Student: Which surface of the target does this binder cover?

Tutor: A mostly helical face of guanosine-3',5'-bis(diphosphate) 3'-pyrophosphohydrolase, where hydrophobic patches lie among charged side chains. The 65-residue minibinder lays two helices across it. Nothing here is measured; every structure and effect on binding is a model's prediction.

Student: The target sequence is: MYSEDVERAIRVALHAHDGQTRKGSADPYVVHPIHIALVLTRHGAPDHVVQAGLLHDVVEDCDGWDVERIEAEFGAEVAEIVAELTEDKTRSWEERKRAGIEKVATMSADAATVKAADKLHNLSSMVRDLARSESPDAFWSHFNGGRDRTLSMARELVEALAPRVGEDLARSLRATVDMLASIDRERRA

The starting binder, our first parent sequence, is: RSIKEYFEGLEELLDQMDALIEEFAKRQESGGMSKEEREEYIEEYEQRAHEFEEAIEEWIRELAQ

Here is the predicted structure of the unmutated complex.
Amino acid sequence: MYSEDVERAIRVALHAHDGQTRKGSADPYVVHPIHIALVLTRHGAPDHVVQAGLLHDVVEDCDGWDVERIEAEFGAEVAEIVAELTEDKTRSWEERKRAGIEKVATMSADAATVKAADKLHNLSSMVRDLARSESPDAFWSHFNGGRDRTLSMARELVEALAPRVGEDLARSLRATVDMLASIDRERRA
Amino acid sequence: RSIKEYFEGLEELLDQMDALIEEFAKRQESGGMSKEEREEYIEEYEQRAHEFEEAIEEWIRELAQ
């Protein structure tokens, strides 16, 4: 469902992420929060959850944004979700990934739903990029843990999220990681 | 084209992507999906995901004008 508050969050995301690109790509960063918002909308998420999905990275990645500004402009419910989803960047990659998986058990249902939509886009991007890749090894070299660990951690996160979200979103997550694994198996043969 | 129109246009692409992944999951659960069927689902999914990214890139370019 599209609302004036969702449109305002889209405007903020477009402006705040202006000039940013996705890691290892020329694609505009804002593709990510827009995809998340569309996933959340399709799965019937409440309006404040869609807003949180659009804004989930602005505190982490954009100058001039903090949780207090999110609260002032979008309210406490949105700000609380964004705060739950903001990583501690002083930690190592492995520490952040493990903490993210462990946190799923205790985070709010709203935050878990946004996290699931976030992971769904990451998996979708990996399916696209691996399917188009001339070299699976080159594709996997962009991931700190390599192929096996990246796939196993992705499945671990998906299985932690599945009981925290709606059945359709859980099914989409599982199906997408299964499709990724299927491409990888075929490309290695 | 307005923000709303871009957002709603992207819903159609996402619906197509979701329909493909849902059907892939159903076929995989029932067993017996051929290699050719699997490759077709993956190729169509990749194409829709690519179109989704391109649509957002077009949106960004239009805003820069």
């Amino acid at each position: 469902m599209y609302s004036e508050d969702v449109e305002r969050a889209i405007r903020v995301a477009l402006h705040a992420h202006d000039g940013q690109t996705r890691k290892g790509s020329a694609d505009p960063y804002v593709v990510h929060p827009i995809h998340i918002a569309l996933v959340l909308t399709r799965h019937g998420a409440p309006d404040h959850v869609v807003q949180a999905g659009l804004l989930h990275d602005v505190v982490e990645d954009c100058d001039g944004w903090d949780v207090e500004r999110i609260e002032a402009e979008f309210g406490a419910e949105v700000a609380e979700i964004v705060a739950e989803l903001t990583e501690d960047k002083t930690r190592s990659w492995e520490e952040r990934k493990r903490a993210g998986i462990e946190k799923v058990a205790t985070m709010s249902a709203d935050a878990a739903t946004v996290k699931a939509a976030d992971k769904l886009h990451n998996l979708s991007s990996m399916v696209r990029d691996l399917a188009r890749s001339e070299s699976p090894d080159a594709f996997w070299s962009h991931f700190n843990g390599g192929r096996d660990r990246t796939l196993s951690m992705a499945r671990e996160l998906v299985e932690a999220l599945a009981p925290r979200v709606g059945e359709d979103l859980a099914r989409s997550l599982r199906a997408t990681v299964d499709m990724l694994a299927s491409i990888d198996r075929e490309r290695r043969a | 084209r307005s923000i709303k129109e871009y957002f709603e246009g992207l819903e159609e692409l996402l619906d197509q992507m979701d329909a493909l992944i849902e059907e892939f999951a159903k076929r995989q659960e029932s067993g017996g999906m051929s290699k050719e069927e699997r490759e077709e689902y993956i190729e169509e999914y990749e194409q829709r995901a690519h179109e989704f990214e391109e649509a957002i890139e077009e949106w960004i370019r239009e805003l820069a004008q």

The first step edits binder Phe7 to Leu and Phe24 to Tyr, both in the first helix. Phe7 rests against target Tyr2, Ile10, Ala37 and Leu38, and Phe24 against Met179. Which is predicted to bind more tightly, variant or parent?

Tutor: The parent sequence, which is replaced only when a variant improves on it. Leu7 reaches just target Met1 and Ile10. Losing the ring's packing probably outweighs Tyr24's new hydrogen bond to target Ser182.

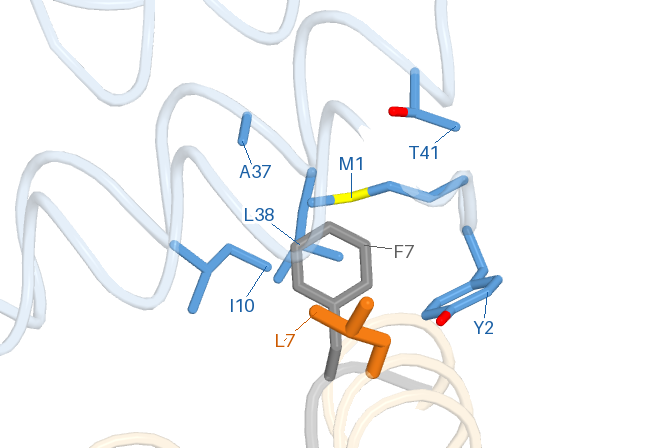
Phe7 to Leu near target Tyr2, Ile10 and Leu38, with the old side chain gray, the new one orange and target residues blue. Throughout, dashed lines are the polar contacts of just the one model drawn; only those that persist from model to model count as bonds in the text.

Student: Binder Leu10 touches target Leu38, and Arg38 hydrogen-bonds to target Ser182. Do Leu10 to Tyr and Arg38 to Lys enhance predicted binding?

Tutor: No, it is essentially unaltered. Tyr10 only grazes target Leu38, while Lys38 forms a salt bridge with target Glu186, so gains and losses may cancel.

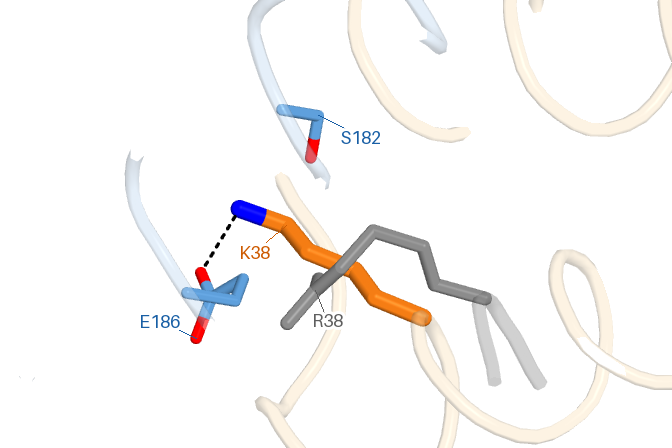
Arg38 to Lys, with target Ser182 and Glu186.

Student: How does Phe7 to Ile alone, replacing the ring beside target Ala37 and Leu38, compare in predicted affinity?

Tutor: It falls short of the parent sequence. Ile7 touches only target Met1, suggesting that a shorter, branched side chain cannot fill the ring's place.

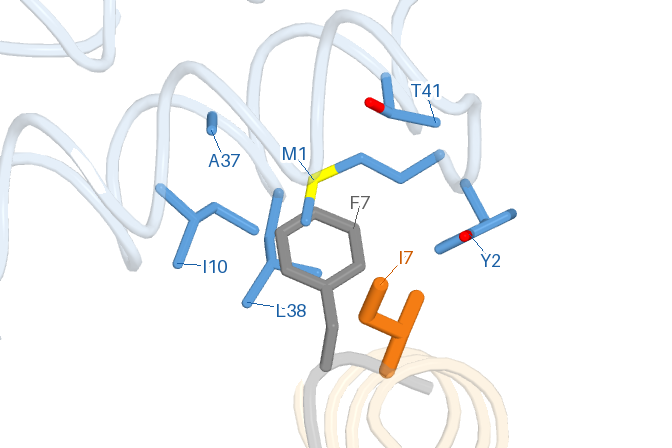
Phe7 to Ile, with target Met1, Ile10, Ala37 and Leu38.

Student: Take Phe7 to Tyr at that same site, plus His50 to Asp in the second helix, where histidine skims target Arg128 and Arg132. Which sequence is modelled to bind more tightly?

Tutor: The variant, which becomes the parent sequence. Tyr7 keeps the ring's packing and adds hydrogen bonds to target Thr41 and the Ala37 backbone. Asp50 forms salt bridges with both arginines. Either edit could account for the gain.

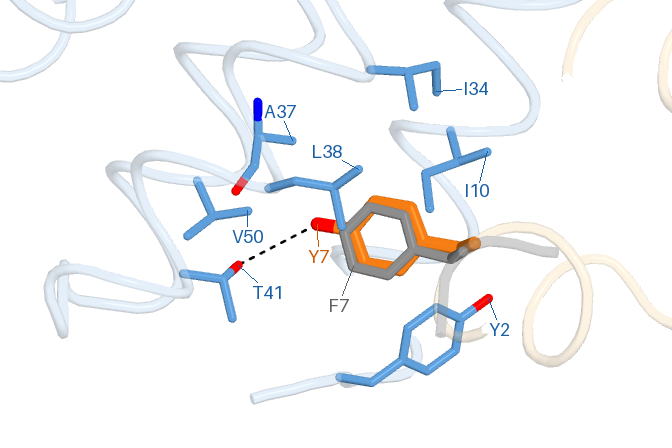
Phe7 to Tyr, with target Tyr2, Ile10, Ala37, Leu38 and Thr41.

Student: Binder Phe24 now meets target Met179 and Ser182, while Phe52 covers target Val31, His35 and Leu38. Is predicted binding enhanced by Phe24 to Lys with Phe52 to His?

Tutor: No, it is greatly diminished. Lys24 still touches target Met179, but His52 trades its packing for a hydrogen bond to target His35. Polar replacements probably suit these largely hydrophobic patches poorly.

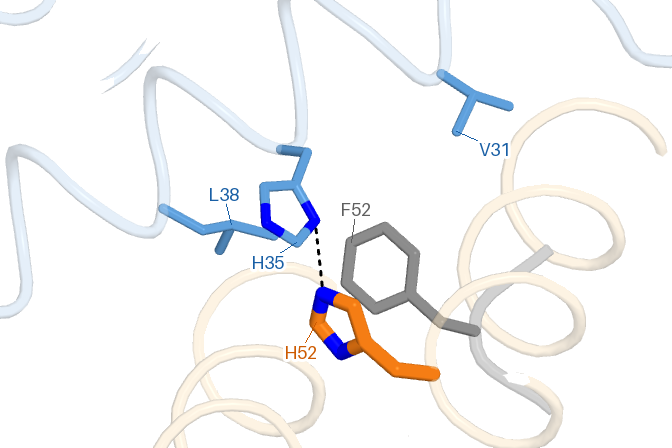
Phe52 to His, with target Val31, His35 and Leu38.

Student: How does predicted affinity compare after Tyr7 to Gln and Phe52 to Trp? Both old rings touch target Leu38, among other neighbours.

Tutor: It falls far short of the parent's. Trp52 keeps the same partners, whereas Gln7 retains only target Tyr2, and binder Ile3 loses its packing too. That points to position 7, though the edits are not separated.

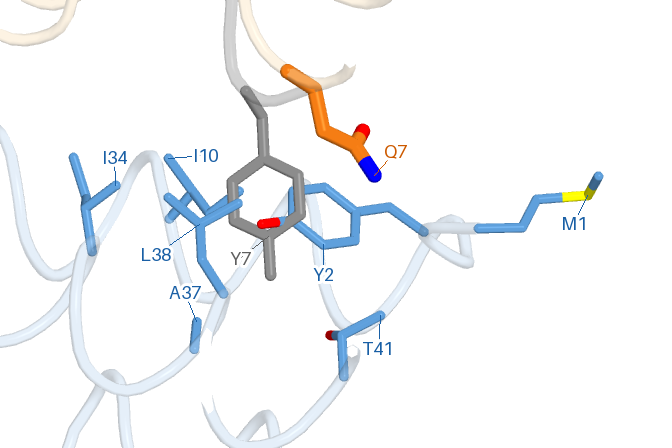
Tyr7 to Gln, with target Tyr2, Ile10, Ala37 and Thr41.

Student: Binder Asp15 forms a salt bridge with target Arg42, and Leu63 touches target Leu14. With Asp15 to Tyr and Leu63 to Met, which sequence is predicted to bind more tightly?

Tutor: Neither; they look equivalent. Tyr15 lies against the arginine and Met63 keeps the leucine contact, so that salt bridge appears replaceable.

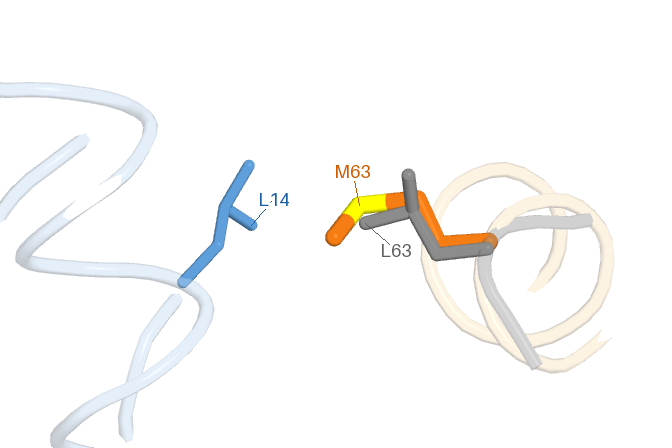
Leu63 to Met, with target Leu14.

Student: Binder Gln28, late in the first helix, hydrogen-bonds to target Ser182. Does Gln28 to Leu enhance computed binding?

Tutor: Yes, and the edit joins the parent sequence. Leu28 packs against that serine instead. An exposed hydrogen bond may be worth little in competition with water, and leucine also favors helices.

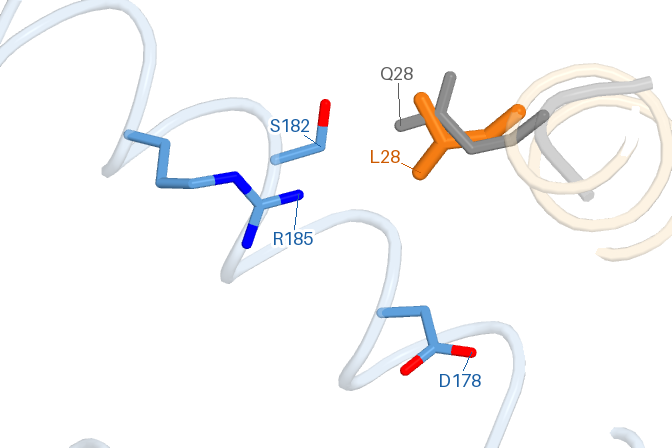
Gln28 to Leu, with target Asp178, Ser182 and Arg185.

Student: Binder Ala49 hardly reaches target Arg128. How does Ala49 to Asp compare in expected affinity?

Tutor: It matches the parent sequence closely. Asp49 gains a salt bridge with that arginine, but binder Tyr7 loses its hydrogen bonds, possibly offsetting the benefit.

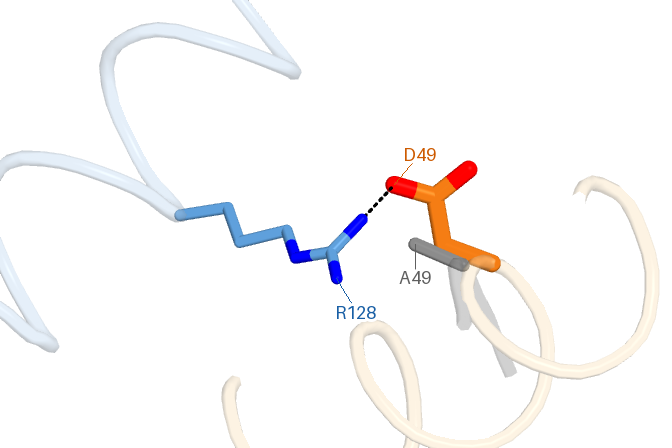
Ala49 to Asp, with target Arg128.

Student: Phe52 to Thr replaces the ring over target Val31, His35 and Leu38. Which is the tighter binder in the predictions?

Tutor: The parent sequence. Thr52 merely brushes target His35 and is probably too small to cover this patch.

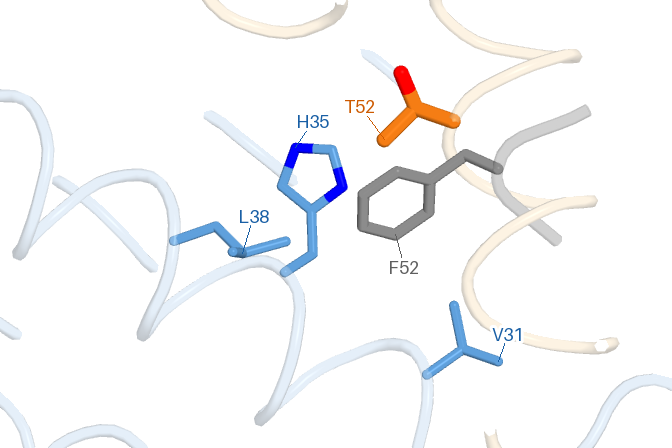
Phe52 to Thr, with target Val31, His35 and Leu38.

Student: Binder Glu29 sits near the like-charged target Asp178, and Leu63 rests on target Leu14. Do Glu29 to Phe and Leu63 to Ile enhance predicted binding?

Tutor: No, it drops sharply. Phe29 removes the repulsion but scarcely meets the aspartate, and Ile63 has no steady contact. Binder Ile21 and Leu28 also lose target Met179 and Ser182, respectively, so lost packing at both ends may be responsible.

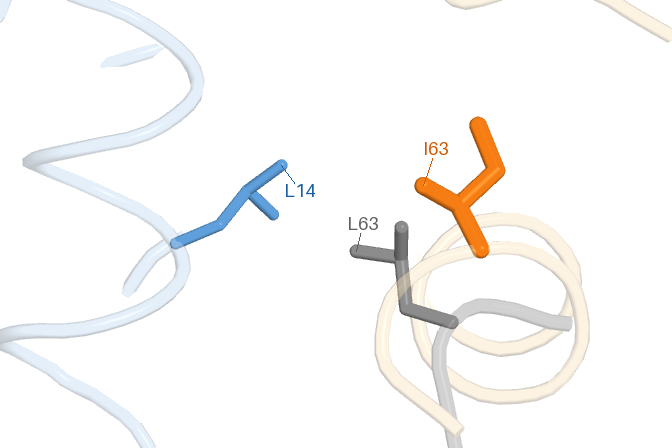
Leu63 to Ile, with target Leu14.

Student: Binder Asp18 forms a salt bridge with target Arg42, while Ala49 grazes target Arg128. How do Asp18 to Asn and Ala49 to Tyr fare in modelled affinity?

Tutor: They fall short of the parent sequence. Tyr49 reaches target His35, His121, Ser124, Ser125 and Arg128, but Asn18 makes only glancing contacts. The lost salt bridge may cost more than the new packing repays, or the bulky ring may fit awkwardly.

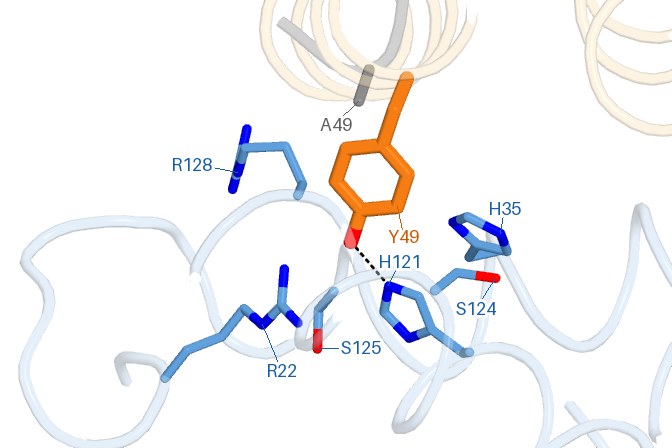
Ala49 to Tyr, with target His35, His121, Ser124 and Arg128.

Student: The binder's own Leu14 contacts target His35, Leu38 and Val39. Compare Leu14 to Phe with the parent sequence: which is predicted to bind more tightly?

Tutor: Neither. Phe14 keeps those partners and adds target Arg42, while binder Tyr7 loses its hydrogen bonds. The larger side chain seems to fit without net benefit.

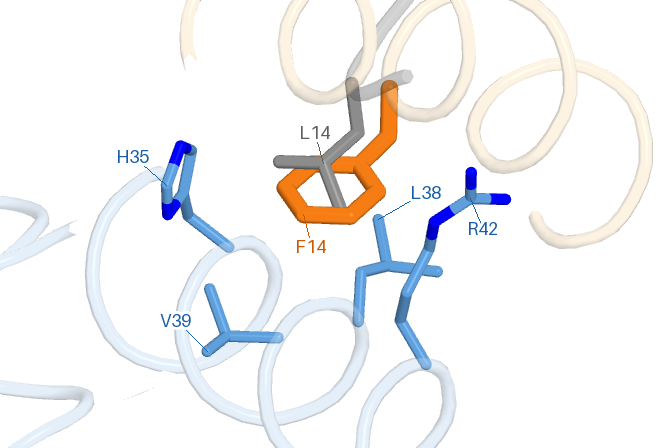
Leu14 to Phe, with target His35, Leu38, Val39 and Arg42.

Student: Binder Glu8 just brushes target Tyr2. Does Glu8 to Lys enhance predicted binding?

Tutor: No, it is essentially unchanged. Lys8 has no lasting target contact, which likely explains why reversing the charge matters so little.

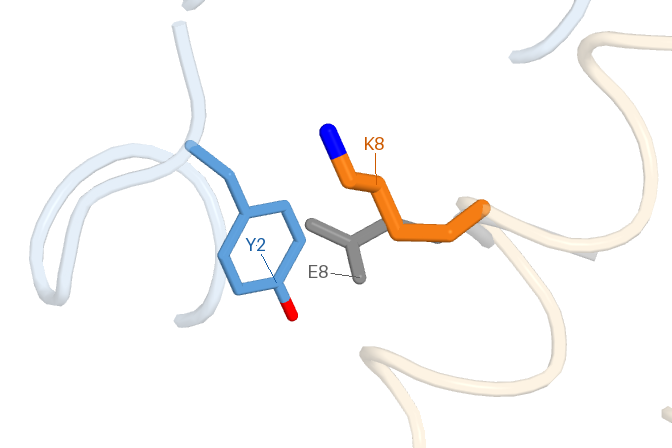
Glu8 to Lys, with target Tyr2.

Student: Binder Leu14 lies on target His35, Leu38 and Val39, and Trp59 on target Ile10, Leu14 and Ile34. How do Leu14 to His and Trp59 to Val compare in computed affinity?

Tutor: They fall far below the parent sequence. His14 keeps its partners, but Val59 reaches only target Leu14. Losing the broad ring plausibly hurts, as may placing polar histidine against hydrophobic residues.

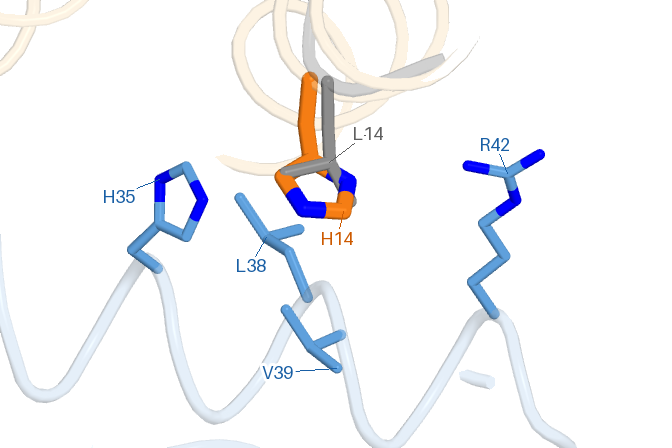
Leu14 to His, with target His35, Leu38, Val39 and Arg42.

Student: Binder Tyr7 packs and hydrogen-bonds around target Ala37, while Glu53 touches target Asp27 and Val31 and pairs with Arg128. With Tyr7 to Ser and Glu53 to Gln, which is predicted to bind more tightly?

Tutor: The parent sequence, by a wide margin. Gln53 hydrogen-bonds to target Asp27 and Arg128, but Ser7 makes no steady contact, and binder Ile3 and Lys4 lose contacts too. Vacating the ring's site is the likely cause.

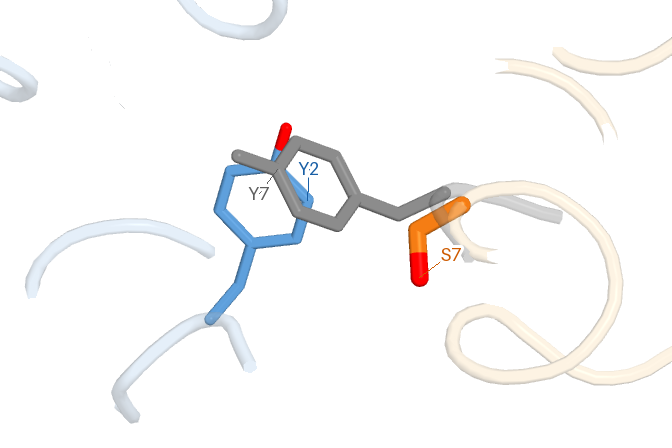
Tyr7 to Ser near target Tyr2, with the old binder laid onto the new pose.

Student: Binder Asp15 pairs with target Arg42, and Glu46 skims target Arg128, Ala131 and Arg132. Do Asp15 to Arg and Glu46 to Tyr enhance modelled binding?

Tutor: No, it is greatly diminished. Arg15 lies against target Arg42, while Tyr46 touches target Arg128 and hydrogen-bonds to Arg132. Removing acids and adding positive charge beside these arginines is probably unfavorable.

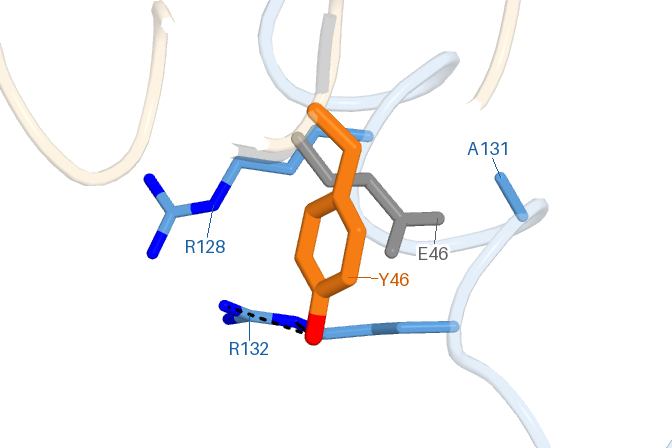
Glu46 to Tyr, with target Arg128, Ala131 and Arg132.

Student: Consider Asp15 to Asn, again opposite target Arg42, with Tyr45 to Phe, where tyrosine now only grazes target Ser124 and Arg128. How does predicted affinity compare?

Tutor: The variant outperforms the parent sequence and replaces it. Asn15 hydrogen-bonds to target Arg42, and Phe45 settles against target Ser124, Val127 and Arg128. Dropping the hydroxyl may let the ring sit closer, though neither edit is tested alone.

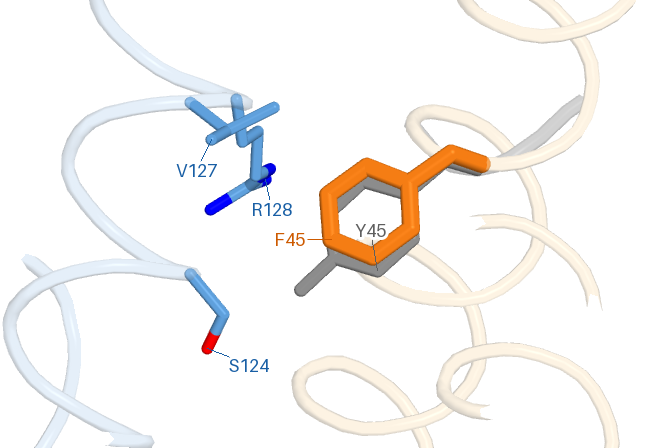
Tyr45 to Phe, with target Ser124, Val127 and Arg128.

Student: Which design is best overall?

Tutor: That one, predicted to be far better than the start. It carries Phe7 to Tyr, Asp15 to Asn, Gln28 to Leu, Tyr45 to Phe and His50 to Asp.

Its sequence is: RSIKEYYEGLEELLNQMDALIEEFAKRLESGGMSKEEREEYIEEFEQRADEFEEAIEEWIRELAQ

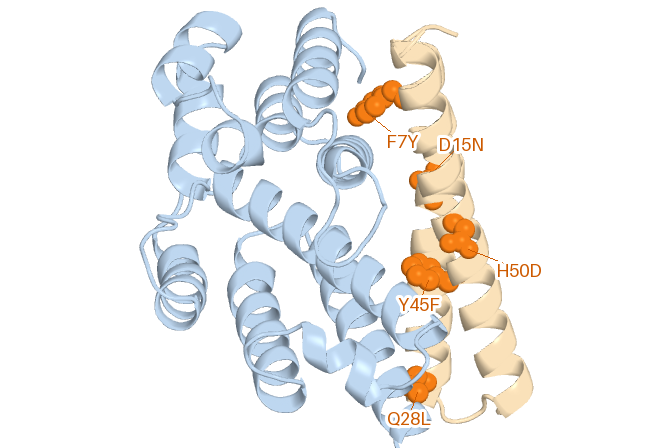
The final complex, with the target pale blue, the binder pale orange and side chains that differ from the start as orange spheres.

Student: So what does this target want from a binder?

Tutor: The predictions favor aromatic rings at binder positions 7, 52 and 59, covering the hydrophobic surface around target Ile10, Val31, Ile34 and Leu38. Tyrosine at 7 also supplies hydrogen bonds, and binder position 14 accepts leucine or phenylalanine. Further along, they favor Leu28 against target Ser182. Paired edits suggest Phe45 beside target Val127, Asn15 and Asp18 facing target Arg42, Asp50 facing target Arg128 and Arg132, and leucine or methionine at 63.

They argue against shrinking those aromatic side chains or bringing positive charge toward the target's arginines. An added salt bridge or hydrogen bond is not enough in itself, especially when packing is lost elsewhere.